# Nanobody substitutions at an interface with DNA polymerase V

Target, DNA polymerase V: MPRQPDIRAAFIAAIQQNPKGYLCLHTDKFIAELQERHWHFSQTDANSWIERYQPDFADKTTNGSENRYWILRNMGRIF

Starting nanobody, numbered sequentially along the chain: EVQLVESGGGLVQPGGSLTLSCAASGFTFEIILMAWYRQAPGKKRELVAGILLDGRTYYMDSVKGRFTISRDNAKNSVYLQMNSLRAEDTAVYYCAAFAFSRRDSRYWGQGTLVTVSS

Backbone model:
Amino acid sequence: MPRQPDIRAAFIAAIQQNPKGYLCLHTDKFIAELQERHWHFSQTDANSWIERYQPDFADKTTNGSENRYWILRNMGRIF
Amino acid sequence: EVQLVESGGGLVQPGGSLTLSCAASGFTFEIILMAWYRQAPGKKRELVAGILLDGRTYYMDSVKGRFTISRDNAKNSVYLQMNSLRAEDTAVYYCAAFAFSRRDSRYWGQGTLVTVSS
């Protein structure tokens, strides 16, 4: 356990760019990257980690799914 | 104390080139994204280019092919090579760093002015 460097590496690996140019990720991609690194997070734990440690990523999910859609806020490209 | 210091701005003719530099200091945690933003008078601040810790790069459409972002992780520094400059590129350019922090994960420099004028 210092698990934070492994968790951060998985989070960075899960980041993608959407067609409008914003950096984004889905929760399940983050979970998959954690699993590649031998860590097993539930959706609840992954979402809680993002809420706690990545406050600039906003939850933009529209369908109530716990596979949430996270967008890095205030990048200026959409707004 | 966290600091971002930009340099390299100035007056340049259309078609010219400039290199912007940004040095980050005082960070006790990893910087996940370094980026350049710009703000023209009367406009919102907009992302110009970004580079992730793993080296992936992102550009706004209007600068793609003209601007190149690069990063020296050992120096916590980011650079923006700007070629084929146009009047529309005139703005204050801000360095930004996004780091792992629970309270405030985004840090800004004070900006450097780029003026493209014929």

All structures and binding effects were computed with a model rather than measured.

## CDR2 and the neighbouring loops

Trial 1 gave the nanobody tryptophan in place of Arg56 in CDR2 and glycine in place of Arg106 in CDR3. The variant was predicted to engage the target less strongly than its parent, the best design so far. Arg56 had hydrogen-bonded to the backbone of target Ile12 and Ile15, while Arg106 had formed a salt bridge with target Asp56 and a hydrogen bond to the backbone of target Arg73. The variant had no reliable pose, and either substitution could have been responsible.

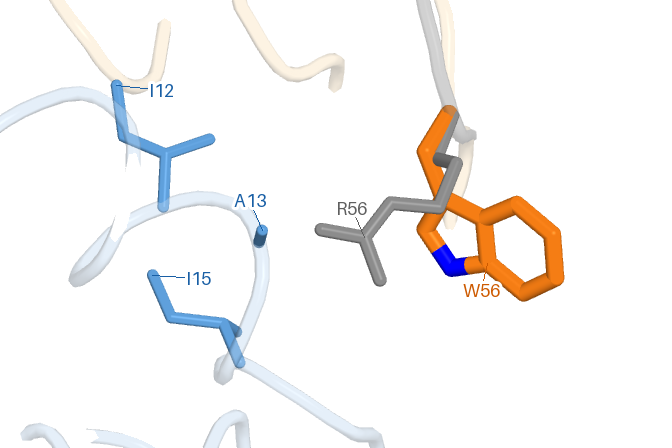
Tryptophan (orange) in place of Arg56 (gray), laid onto the parent's pose beside target Ile12, Ala13 and Ile15 (blue). Only one of the repeated predictions is pictured each time, with dashes for its possible hydrogen bonds; a bond that most other predictions lack is treated as absent in the text.

In trial 2, with isoleucine in place of Glu30 in CDR1 and leucine in place of Phe100 in CDR3, the modelled grip loosened. Glu30 had paired with the charge of target Arg8, and Phe100 had rested against target Arg8, Ile12, Trp49 and Gln54. The variant could not be placed with confidence, perhaps for want of the charge, the broad aromatic ring or both.

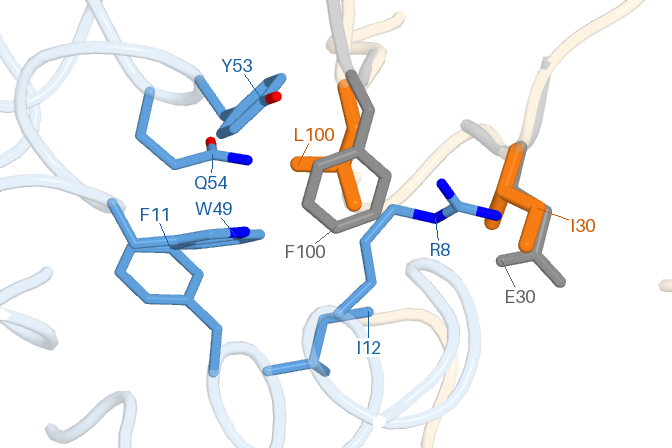
Leucine in place of Phe100 and isoleucine in place of Glu30, with target Arg8, Ile12, Trp49 and Gln54.

The outcome of trial 3, glycine in place of Arg56, was a predicted loss of binding. No well-defined complex emerged. This single substitution showed that Arg56 mattered in itself, probably because its long side chain carried hydrogen-bond donors to the target's backbone carbonyls.

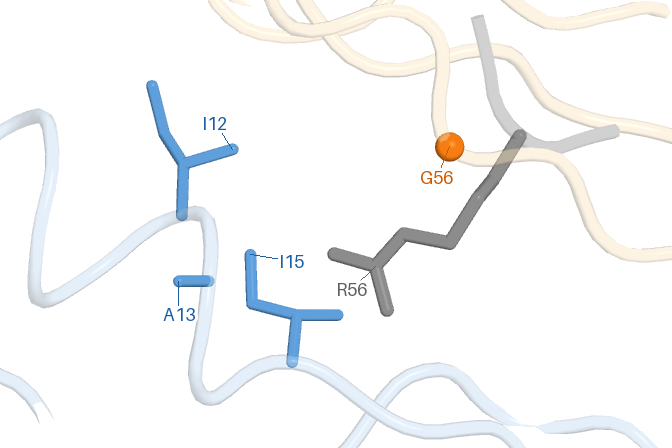
Glycine in place of Arg56, with target Ile12, Ala13 and Ile15.

Trial 4 put asparagine in place of Tyr59 in CDR2, and the computed effect on binding was essentially null. Tyr59 had made no consistent contact, whereas Asn59 hydrogen-bonded through its backbone to target Gln17. That bond brought no evident benefit, and the parent was retained.

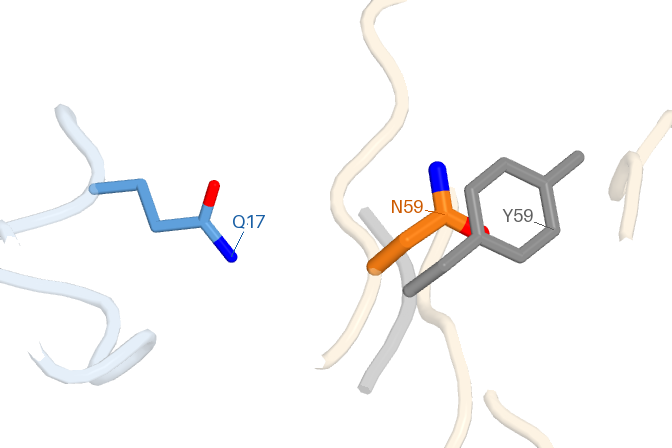
Asparagine in place of Tyr59, with target Gln17.

Trial 5 combined methionine in place of Ile32 in CDR1 with tyrosine in place of Leu53 and phenylalanine in place of Arg56 in CDR2. The variant was expected to bind less strongly than the parent. Ile32 and Leu53 had both made hydrophobic contact with target Ile12, but their replacements could not be located reliably. Losing the Arg56 hydrogen bonds may have been sufficient, so little could be concluded about the other substitutions.

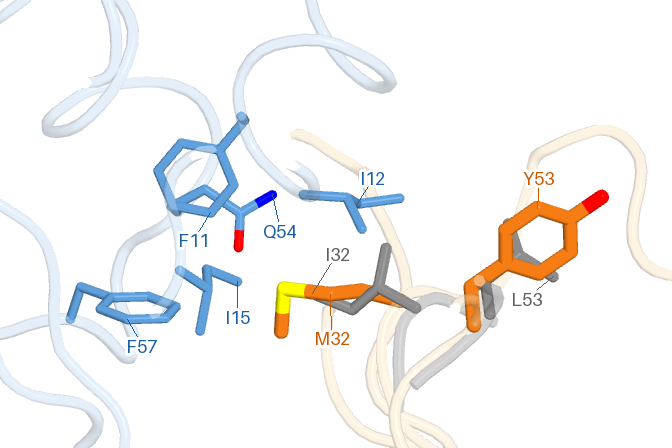
Methionine in place of Ile32 and tyrosine in place of Leu53, with target Phe11, Ile12 and Ile15.

Trial 6 introduced phenylalanine in place of Ile32, asparagine in place of Arg56 and serine in place of Arg102 in CDR3. The predicted hold on the target weakened. Arg102 had lain against target Arg52 and Tyr53, bringing like charges close together, yet any relief from that repulsion did not yield a dependable pose. Asparagine can donate hydrogen bonds but may have been too short to stand in for Arg56.

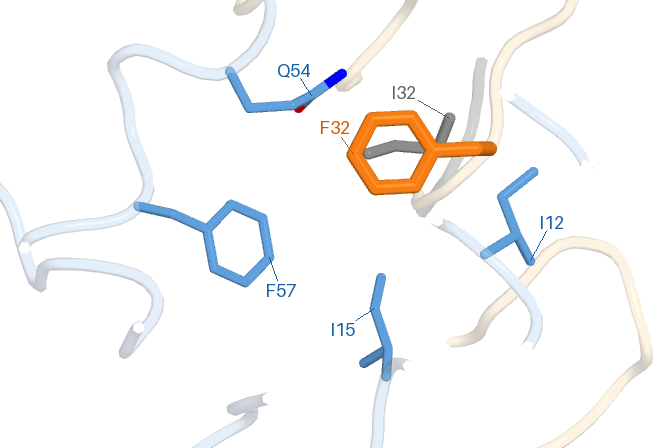
Phenylalanine in place of Ile32, with target Ile12, Ile15, Gln54 and Phe57.

Trial 7 tested proline in place of Leu33 in CDR1, together with histidine in place of Tyr58 and asparagine in place of Tyr59 in CDR2. The result was a computed loss of binding. Leu33 and Tyr58 had both contacted target Leu23, with Tyr58 also reaching target Gln17; the new arrangement was uncertain. Since Asn59 alone had been neutral, the backbone constraint of proline or the smaller, more polar ring of histidine was the likelier cause.

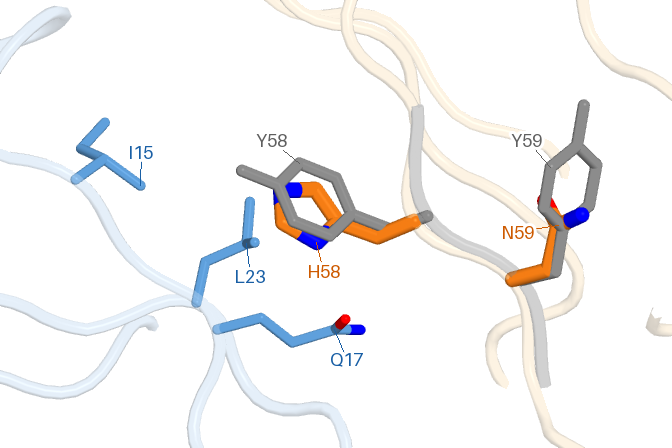
Histidine in place of Tyr58 and asparagine in place of Tyr59, laid onto the parent's pose near target Ile15, Gln17 and Leu23.

## CDR3 and CDR1 around target Gln54

In trial 8, glycine in place of both Ala99 and Arg102 in CDR3 had no appreciable effect on predicted binding. Gly99 grazed target Tyr53 and Gln54, where alanine had made no stable contact, and Gly102 kept only a trace of the contact with target Arg52 and Tyr53. The pose shifted, moving the nanobody's framework Tyr37 from target Met75 to Asn74. Reduced repulsion may have offset the lost packing, and neither substitution was kept.

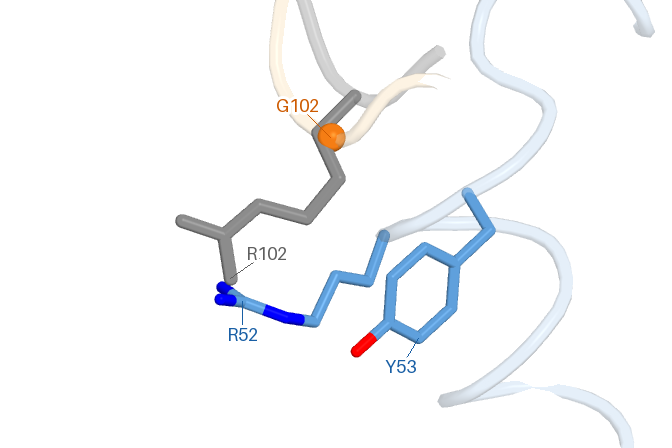
Glycine in place of Arg102, with target Arg52 and Tyr53.

The trial 9 variant, with only phenylalanine in place of Ile32, was predicted to engage the target more strongly than the parent did. Isoleucine had reached only target Ile12, whereas the ring lay against target Phe11, Ile12, Ile15 and Gln54, apparently filling this largely hydrophobic patch more completely. Elsewhere, the Ala99 backbone gained a hydrogen bond to target Gln54 and Ser105 met target Pro55, although Tyr37 left target Met75. Phe32 was carried forward. Its benefit in trial 6 had probably been masked by the accompanying substitutions.

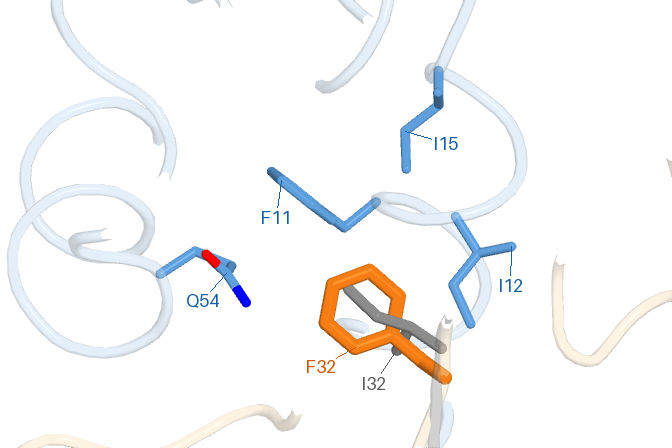
Phenylalanine in place of Ile32, with target Phe11, Ile12, Ile15 and Gln54.

## Aromatic residues of CDR2 and CDR3 and their neighbours

In trial 10, with phenylalanine in place of Tyr58 and asparagine in place of Arg106, the modelled grip loosened sharply. Tyr58 had covered target Gln17 and Leu23, and Arg106 had held target Asp56 and the backbone of target Arg73. No trustworthy pose was obtained. Because phenylalanine preserved the ring, exchanging arginine for a shorter, neutral residue seemed the more disruptive step, although it was not tested separately.

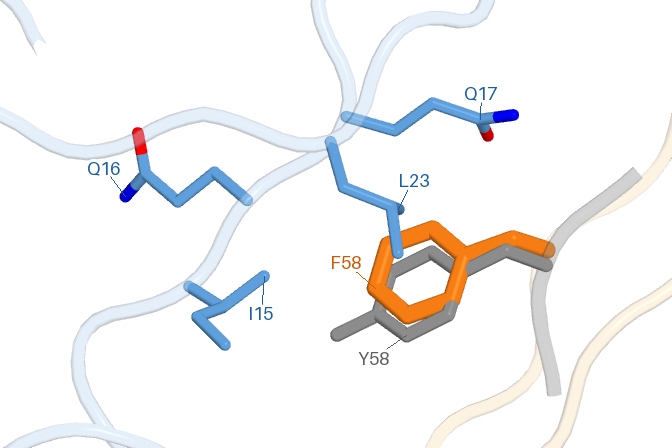
Phenylalanine in place of Tyr58, with target Ile15, Gln16, Gln17 and Leu23.

Trial 11 put leucine in place of Arg56, arginine in place of Phe100 and glycine in place of Arg106. The outcome was a large predicted loss of binding. The side-chain hydrogen bonds of both original arginines were removed, and a positive charge replaced a ring that had sat among target Arg8, Phe11, Ile12, Trp49 and Gln54. Repulsion from target Arg8 was plausible, but the pose was unresolved and the contributions could not be separated.

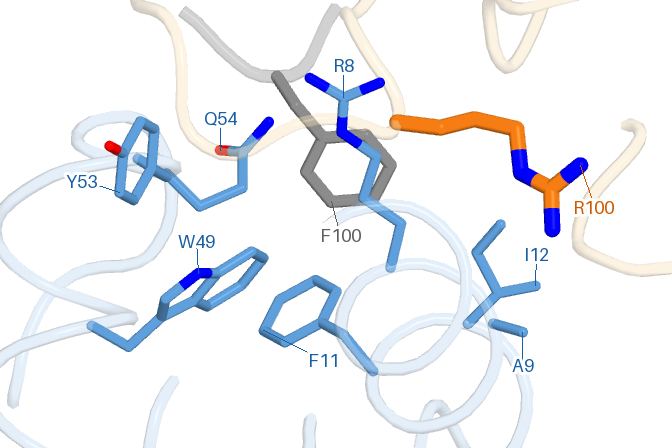
Arginine in place of Phe100, laid onto the parent's pose among target Arg8, Phe11, Ile12, Trp49 and Gln54.

Trial 12 paired phenylalanine in place of Tyr58 with valine in place of Ala99, and the computed effect on binding was strongly favorable. The contacts did not explain the gain: Phe58 still lay against target Gln17 and Leu23, and Val99 kept the backbone hydrogen bond to target Gln54. Branched valine may have steadied CDR3, but neither substitution could be credited alone. Both entered the parent, and the tolerance of Phe58 here further implicated Asn106 in trial 10.

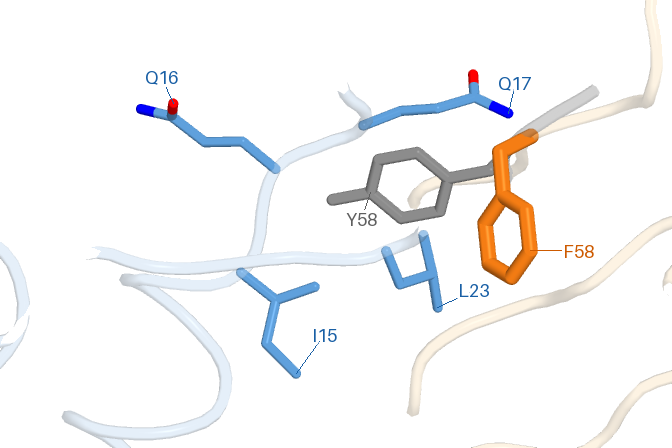
Phenylalanine in place of Tyr58, beside target Gln16, Gln17 and Leu23.

With tyrosine in place of Phe98 in CDR3, the trial 13 variant was predicted to bind about as strongly as the parent. Either ring rested on target Asp56 and Leu72, and the added hydroxyl found no evident partner. The parent was unchanged.

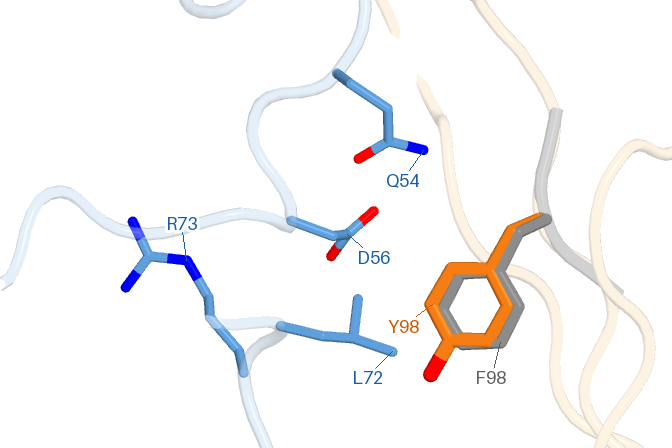
Tyrosine in place of Phe98, with target Gln54, Asp56, Leu72 and Arg73.

In trial 14, leucine in place of Ser101 in CDR3 loosened the predicted grip. Ser101 had shared a backbone-to-backbone hydrogen bond with target Tyr53, which Leu101 scarcely contacted. The bulkier side chain may have kept the two main chains from approaching closely enough.

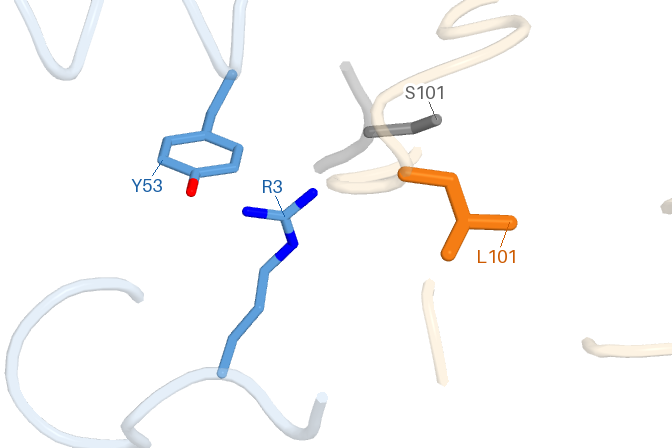
Leucine in place of Ser101, with target Arg3 and Tyr53.

## Charged residues of CDR2 and CDR3 and their neighbours

The outcome of trial 15, leucine in place of both Arg56 and Asp104, was a large loss of modelled binding. Asp104, in CDR3, had lacked a regular partner on the target, whereas Arg56 had still bonded to the backbone of target Ile12 and Ile15. The variant found no convincing pose. As in trial 3, removal of those bonds was a likely cause, though an effect of Leu104 could not be excluded.

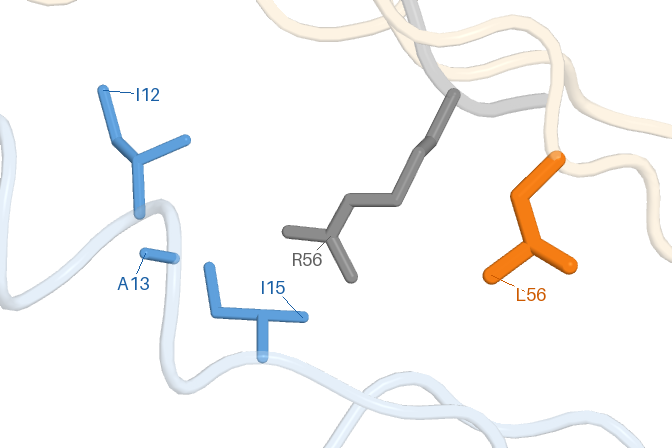
Leucine in place of Arg56, with target Ile12, Ala13 and Ile15.

Trial 16 put tryptophan in place of both Phe58 and Asp104, with a strongly unfavorable effect on predicted binding. Trp58 hydrogen-bonded to target Gln17 and touched target Phe79, but lacked the earlier contact with target Leu23. Trp104 formed hydrogen bonds to target Gln54, Asp56 and Asn74 and lay against target Asp56, Phe57 and Leu72. However, the nanobody shifted, separating Phe32 from target Phe11 and Gln54, and Leu52 from target Ile15. The large rings appeared to gain their contacts at the expense of more valuable packing.

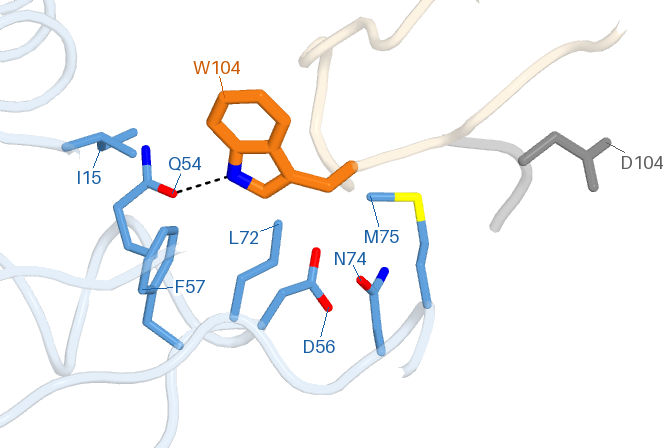
Tryptophan in place of Asp104, with the parent laid onto the new pose near target Gln54, Asp56, Phe57, Leu72 and Asn74.

The trial 17 variant, with valine in place of Asp54 in CDR2, was expected to engage the target less strongly than the parent did. Aspartate had sat against target Ile12, which valine only brushed despite being more hydrophobic. Leu53 also lost its contact with that residue, and Arg56 its hydrogen bond to it. Aspartate often suits tight turns, and here it may have maintained the loop shape that positioned both neighbours.

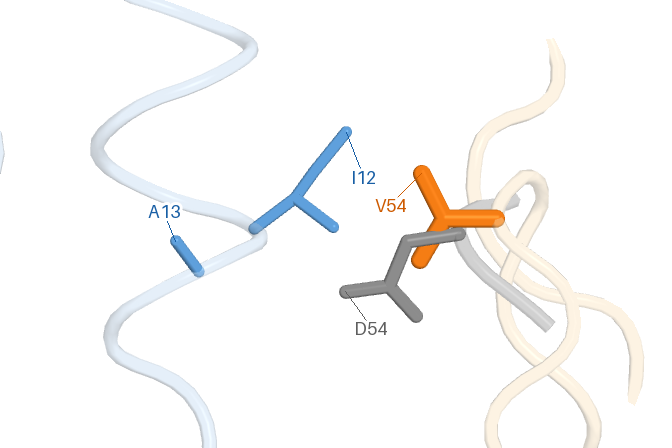
Valine in place of Asp54, with target Ile12 and Ala13.

In trial 18, with tyrosine in place of Phe98, glutamate in place of Asp104 and aspartate in place of Arg106, the modelled grip tightened. Arg106 had formed a salt bridge with target Asp56 and hydrogen bonds to the backbone of target Arg73, Asn74 and Met75. Asp106 instead engaged target Arg77 through a salt bridge and a hydrogen bond to its backbone, despite remaining near the like charge of target Asp56. The nanobody's Arg103 backbone also bonded to target Arg77, which Glu104 touched lightly. Tyr98 kept the existing ring contacts and had been neutral alone, so the gain plausibly came from the acidic substitutions and the new hold on target Arg77. All three substitutions were retained.

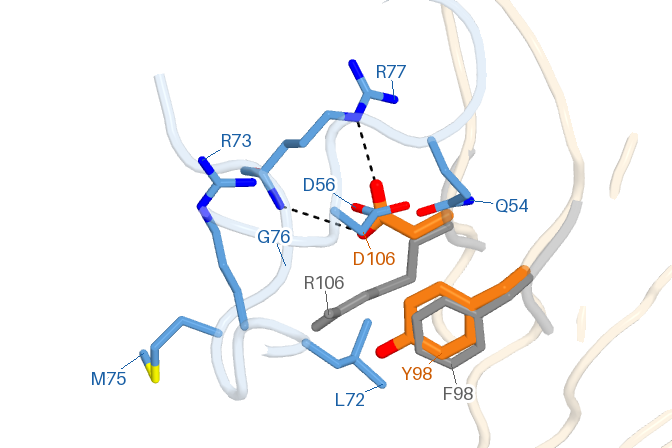
Aspartate in place of Arg106 and tyrosine in place of Phe98, with target Asp56, Leu72 and Arg77.

## The whole interface

The best design was that of trial 18, which carried Phe32, Phe58, Tyr98, Val99, Glu104 and Asp106. Its interface was modelled with confidence, and its predicted binding was far stronger than that of the starting nanobody.

Final nanobody: EVQLVESGGGLVQPGGSLTLSCAASGFTFEIFLMAWYRQAPGKKRELVAGILLDGRTFYMDSVKGRFTISRDNAKNSVYLQMNSLRAEDTAVYYCAAYVFSRRESDYWGQGTLVTVSS

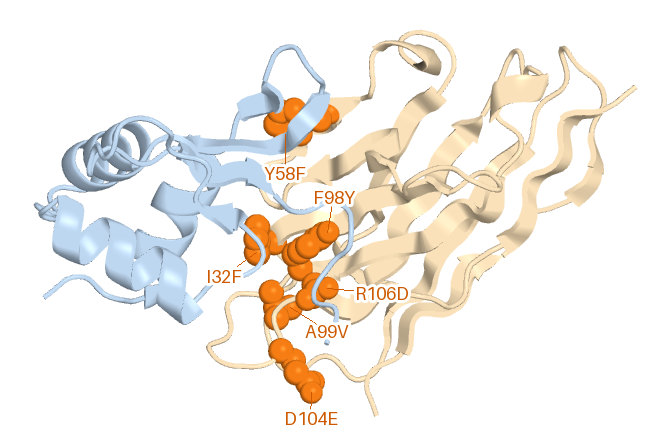
The final complex, with the target in pale blue, the nanobody in pale orange and side chains that differ from the start as orange spheres.

The predictions favored aromatic side chains at nanobody positions 32 and 100, covering the patch formed by target Phe11, Ile12, Ile15, Trp49 and Gln54, although only Phe32 was tested in isolation. In CDR2, they favored Arg56 as a hydrogen-bond donor to the target backbone, supported by Asp54, with Leu52 and Leu53 lying against target Ile12. Leu33 and Phe58 covered target Leu23, and Phe58 was favorable in combination with Val99.

In CDR3, the predictions preferred serine to leucine at position 101, where the backbone met target Tyr53, and accepted either phenylalanine or tyrosine at position 98 against target Asp56 and Leu72. Position 106 appeared to need a charged side chain with a partner: arginine for target Asp56 or, alongside Tyr98 and Glu104, aspartate for target Arg77.

The predictions argued against replacing Arg56, since every variant lacking it fared worse, and against valine at position 54. Combinations that removed Phe100, left position 106 uncharged, put proline at position 33 or placed tryptophan at both 58 and 104 were also unfavorable. Added bulk was favored where it filled out the existing hydrophobic contact while leaving the surrounding backbone hydrogen bonds intact.